The binder covers a largely helical surface of its target, a bAvd-like domain-containing protein from a PVC group bacterium. The starting design is an 87-residue minibinder that meets this surface with its second and third helices.

Target sequence: MRARPPIYTRYYDLLGWLLDRTAKFPKNMRFGLVQKIEAIGLSLLEHFIEALYRKDRGTLYQPVNIELEKLRVFLRLAHDRGLLSGEQLRFAVGEIDEIGRMWHGWAGKAASEADR

Starting binder: DDDDDDDDDREVIESIVKAAIAAFRANPNDPDAQHSARFRGASRLLNHAEDNEENGPELSKAILEILYALRKGDLAKAEKLLEELLQ

All structures and outcomes here are computed, not measured, and may not reflect real binding. Each variant mutates the binder and is compared with the running best, initially the starting design.

## Variant 1: four scattered positions

With Lys18Val, Asp32Gln, Glu58Pro and Leu75Ile applied, predicted binding is greatly reduced. Only position 32 steadily touches the target. Its aspartate rests against target Pro6 and Thr9, while glutamine hydrogen-bonds to Thr9 and the Arg4 backbone. These contacts do not explain the loss. Proline may disturb helix 3, but that mutation is not tested alone.

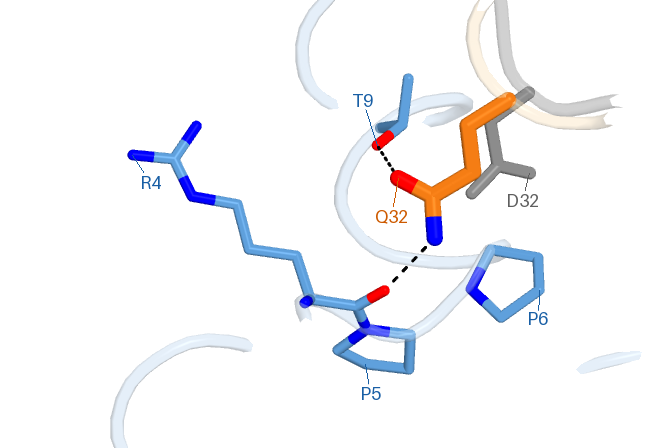
Asp32Gln near target Arg4, Pro6 and Thr9, with the old side chain gray, the new one orange and target residues blue. Throughout, dashed lines are the polar contacts of just the one model drawn; the description keeps to bonds found in a majority of the models.

## Variant 2: a shorter acid

If Glu50Asp is introduced, the predicted verdict is impairment. Glu50, in helix 2, hydrogen-bonds to target Ser85 and lies against Ser85, Glu87 and Gln88. Aspartate bonds to both Ser85 and Gln88 but packs only against Gln88, and binder His35 loses its hydrogen bonds to target Arg10 and Glu95. The longer side chain probably fits this edge better.

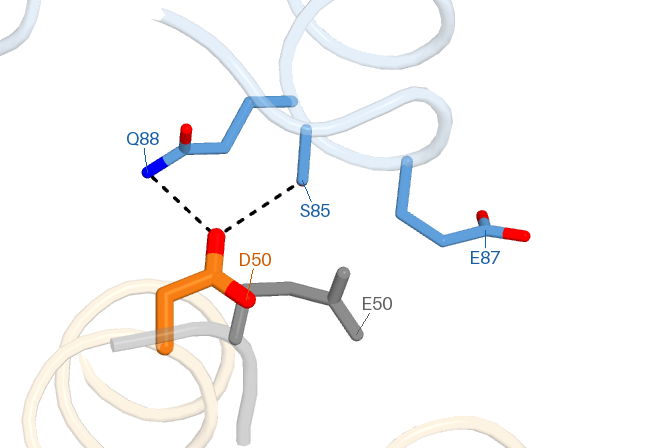
Glu50Asp beside target Ser85, Glu87 and Gln88.

## Variant 3: positions 46 and 51

The computed verdict for Leu46Arg with Asp51Tyr is much worse binding. The variant cannot be placed reliably, so we reason from the old contacts. Leu46 nestles among target Trp17, Glu87, Gln88 and Phe91, and Asp51 forms a salt bridge with target Arg21. Putting a charge between aromatic rings or removing the bridge could each be costly.

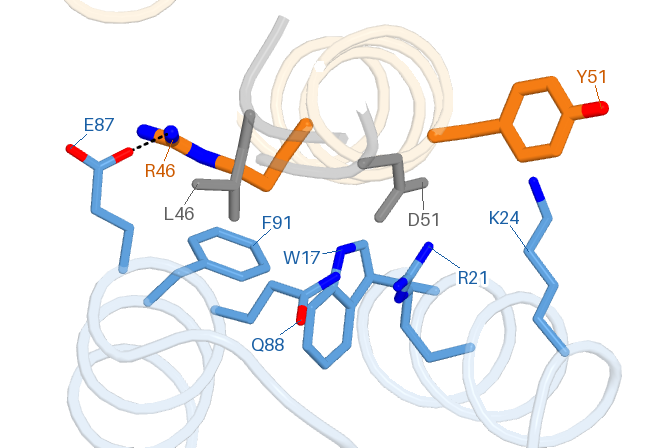
Leu46Arg and Asp51Tyr with target Trp17, Arg21, Gln88 and Phe91.

## Variant 4: a ring in helix 3

Following Arg71Tyr, predicted binding is enhanced. Arginine lies against target Phe91, bonds to its backbone and pairs with Glu95. Tyrosine keeps the Phe91 packing and hydrogen-bonds to Glu95, which binder His35 releases. An uncharged neighbor may suit Phe91 well enough to outweigh the lost salt bridge. This variant becomes the running best.

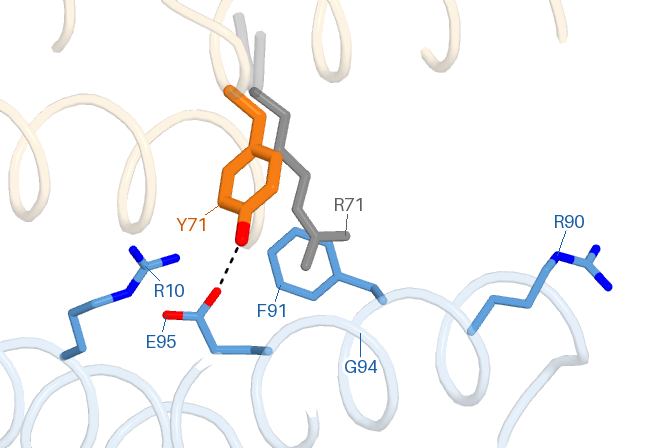
Arg71Tyr beside target Phe91 and Glu95.

## Variant 5: along helix 2

With Asp32Tyr, Ser36Tyr, Phe39Met and Asp51Gly applied, binding is expected to fall sharply. No dependable arrangement emerges. In the running best, Phe39 touches target Asp13, Leu14, Trp17, Phe91 and Glu95, and Ser36 bonds to Asp13. Flexible methionine may fill the ring's place poorly, and glycine tends to weaken helices, but these effects cannot be separated.

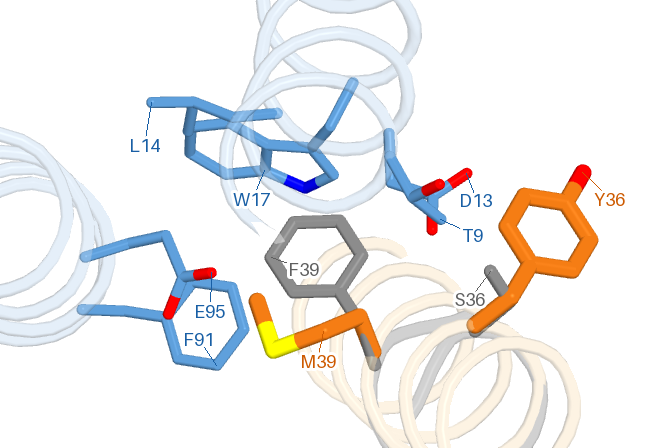
Phe39Met and Ser36Tyr overlaid on the earlier design's pose, near target Asp13, Trp17 and Phe91.

## Variant 6: added positive charge

If Ala42Arg, Ser43Leu, Glu50Lys and Tyr68Arg are introduced, the prediction is severe impairment. The binder's position becomes uncertain. Ala42 and Ser43 are small residues against target Phe91, so larger ones may crowd it. The variant also replaces the binder's hydrogen-bond partners for target Ser85 and Glu87.

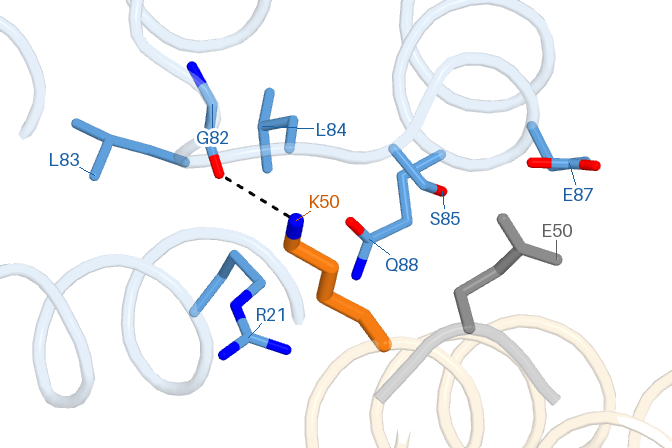
Glu50Lys near target Arg21, Ser85, Glu87 and Gln88.

## Variant 7: around the target's Phe91

For Ala42Gly, Ser43Asn, Glu50Lys and Tyr71Phe, modelled binding is greatly worsened. Again there is no trustworthy placement. Three of the replaced residues touch target Phe91, and phenylalanine lacks the hydroxyl that bonds to target Glu95. Glu50Lys and an enlarged residue 43 recur from variant 6, making both suspects without proving either responsible.

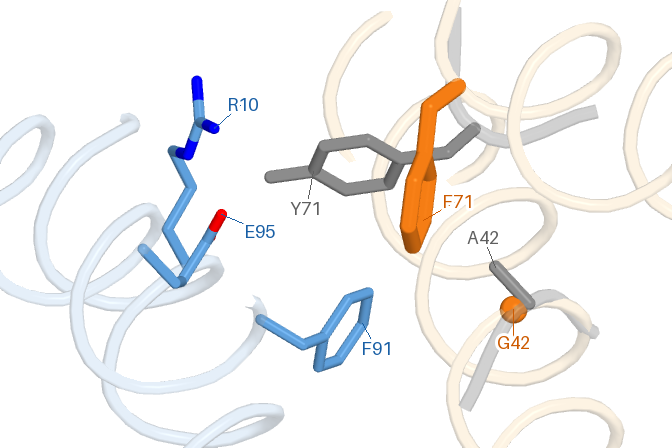
Tyr71Phe and Ala42Gly overlaid on the earlier design's pose, with target Arg10, Phe91 and Glu95.

## Variant 8: a loop residue

Following Asn55Asp, predicted binding is strongly reduced. Neither residue steadily contacts the target, yet binder Asn47 and Asp51 lose hydrogen bonds to target Gln88, and Glu50 leaves target Glu87. The added charge may shift the end of helix 2, though the contacts hardly explain so large an effect.

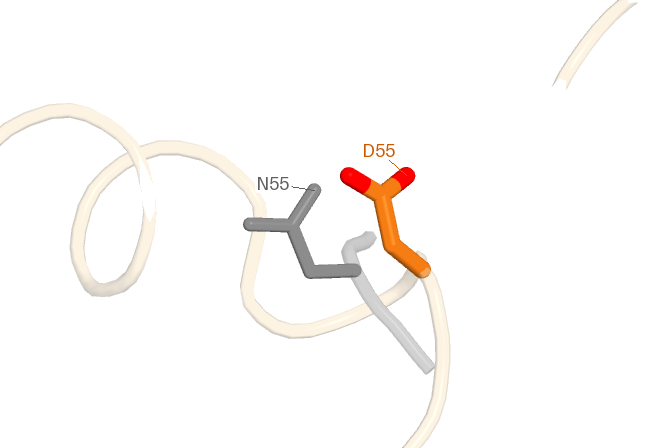
Asn55Asp, with no target residue close enough to show.

## Variant 9: positions 43 and 51

With Ser43Gln and Asp51Met applied, binding is predicted to be far weaker. The complex has no reliable geometry. Glutamine may be too large for serine's place against target Trp17 and Phe91, while methionine cannot reproduce aspartate's polar links to target Arg21 and Gln88.

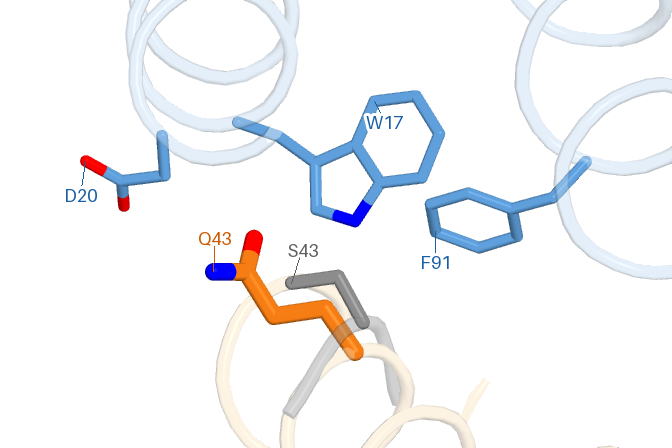
Ser43Gln near target Trp17, Asp20 and Phe91.

## Variant 10: an acid and an indole

If Asn47Asp and Tyr68Trp are introduced, the computed verdict is improvement. Asp47 retains the hydrogen bond to target Trp17, loses that to Gln88, and turns the one to Arg21 into a salt bridge. Trp68 keeps tyrosine's bond to target Glu87 and adds packing against Arg90 and Phe91. Charge pairing and the broader ring could both help, and both carry forward in the new running best.

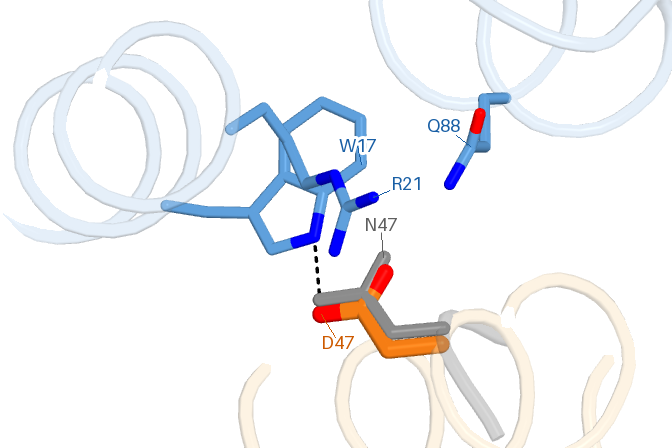
Asn47Asp with target Trp17, Arg21 and Gln88.

## Variant 11: two loop residues

The verdict for Asn52Val with Asn55Asp is worsened predicted binding. Neither position steadily touches the target, but nearby Asp51 loses its salt bridge to target Arg21, and Asp47 and Glu50 lose some packing. As in variant 8, the loop may act indirectly on helix 2.

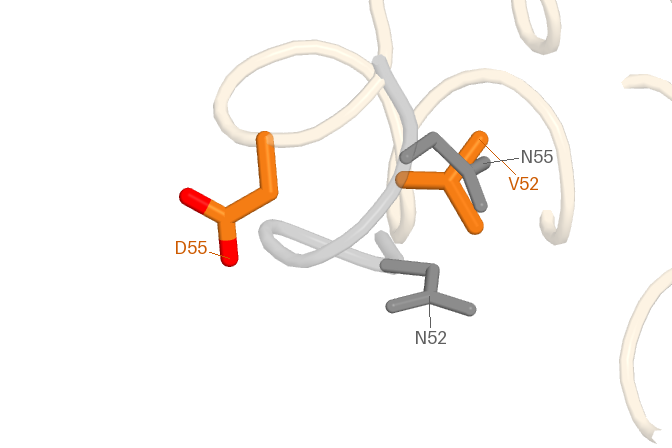
Asn52Val and Asn55Asp, with the old binder overlaid on the new pose and no target residue near enough to show.

## Variant 12: hydrophobic and charged positions

Following Phe39Ile, Arg40Leu, Leu46Glu and Asp51Asn, expected binding drops steeply. The binder finds no convincing position. The mutations remove a central ring and the salt bridges to target Asp13 and Arg21, and put an acid where leucine touches target Glu87. Any of these could contribute.

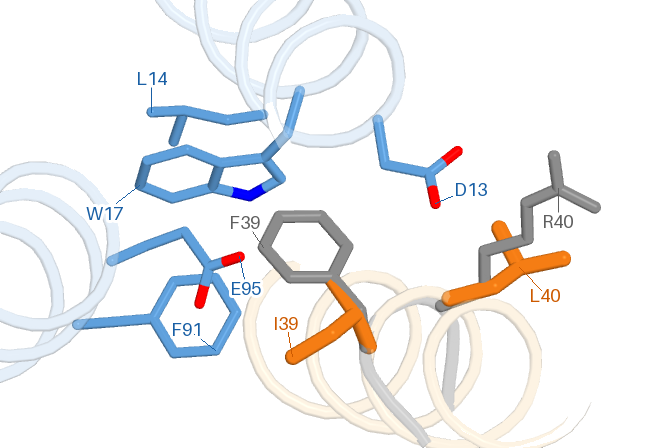
Phe39Ile and Arg40Leu overlaid on the earlier design's pose, near target Asp13, Trp17 and Phe91.

## Variant 13: two helices and a loop

With Ser36Arg, Glu53Lys, Leu64Ser and Tyr71Val applied, predicted binding is enhanced. Arg36 replaces serine's hydrogen bond to target Asp13 with a salt bridge and also lies against Thr9. Ser64 hydrogen-bonds to target Glu87, which leucine merely touches. Val71 keeps the Phe91 contact without bonding to Glu95, and Lys53 makes no lasting contact.

Better matching of the target's acids plausibly outweighs two costs: binder Arg38 approaches the like charge of target Arg10, and binder Asp51 loses its bridge to target Arg21. No mutation earns sole credit, and all four enter the running best.

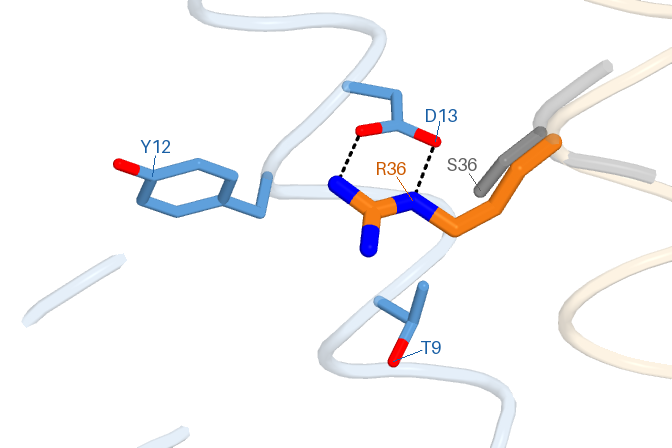
Ser36Arg beside target Thr9, Tyr12 and Asp13.

## Variant 14: conservative exchanges

If Asp32Glu and Leu75Ile are introduced, essentially no change in binding is predicted. Glutamate only grazes target Pro6, against which aspartate rests, and position 75 stays off the interface. Both sites seem to tolerate similar side chains, and the running best stands.

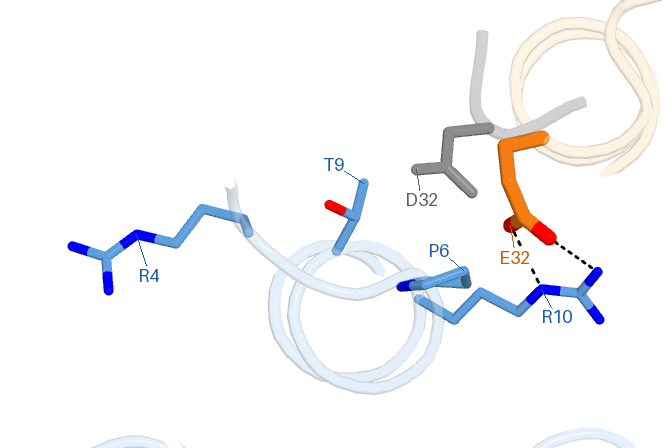
Asp32Glu near target Arg4, Pro6, Thr9 and Arg10.

## Variant 15: histidine at position 47

The computed verdict for Asp47His is weaker binding. The hydrogen bond to target Trp17 and the salt bridge to Arg21 disappear, leaving histidine just brushing Arg21 and Lys24. Binder Ser43 also leaves Trp17. This single mutation suggests that a compact hydrogen-bond acceptor suits the site.

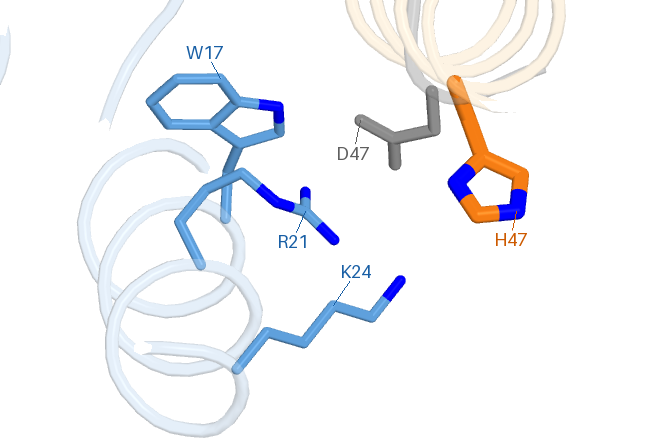
Asp47His with target Trp17, Arg21 and Lys24.

## Variant 16: positions 36 and 46

Following Arg36Val and Leu46Phe, predicted binding is much reduced. Valine loses the salt bridge to target Asp13 and scarcely reaches it. Phe46 touches the same residues as leucine, but binder Ser43 separates from target Trp17 and Phe91, and Asp47 loses its Trp17 bond. The ring may wedge the helix away, and new bridges from binder Glu50 to target Arg21 and Lys24 evidently do not compensate.

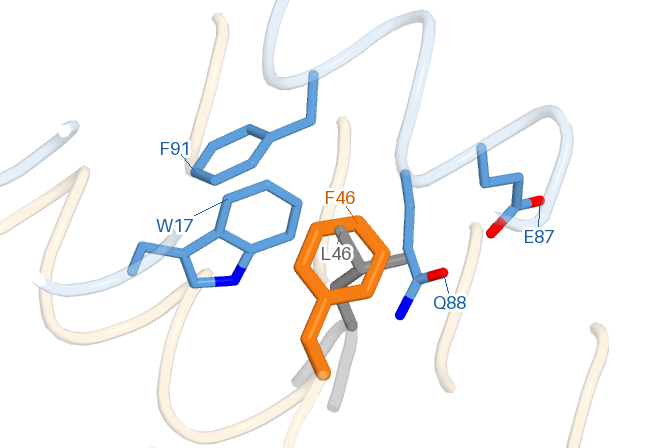
Leu46Phe among target Trp17, Glu87, Gln88 and Phe91.

## What the target favors

Variant 13 is the overall best, with a confidently modelled interface and far better predicted binding than the start. It carries Ser36Arg, Asn47Asp, Glu53Lys, Leu64Ser, Tyr68Trp and Arg71Val.

Final binder: DDDDDDDDDREVIESIVKAAIAAFRANPNDPDAQHRARFRGASRLLDHAEDNKENGPELSKAISEILWALVKGDLAKAEKLLEELLQ

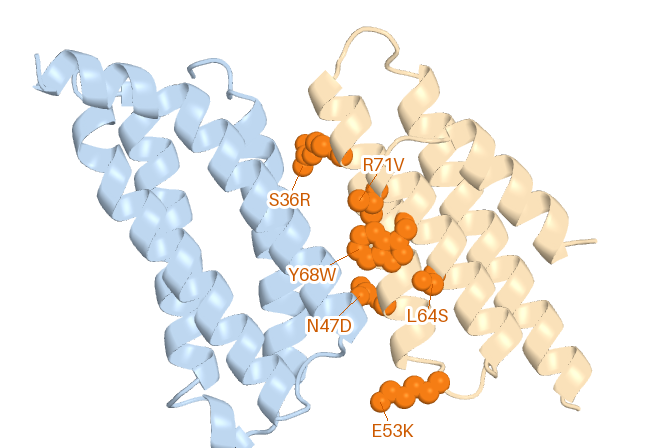
The final complex, with the target pale blue, the binder pale orange and side chains that differ from the start as orange spheres.

The predictions favor a close fit around the target's Trp17 and Phe91. The binder supplies a ring at 39, a small residue at 43, leucine at 46, and uncharged packing from Trp68 and Val71. Around this center they favor complementary polar groups: Arg36 for target Asp13, Asp47 for Trp17 and Arg21, Glu50 for Ser85, Asp51 for Lys24, and hydrogen-bond donors at 64 and 68 for Glu87.

Single mutations argue against shortening Glu50, placing histidine at 47, or putting aspartate at loop position 55. Combined mutations give less certain warnings against enlarging residue 43, adding bulk or charge at 46, or replacing Phe39 or Asp51.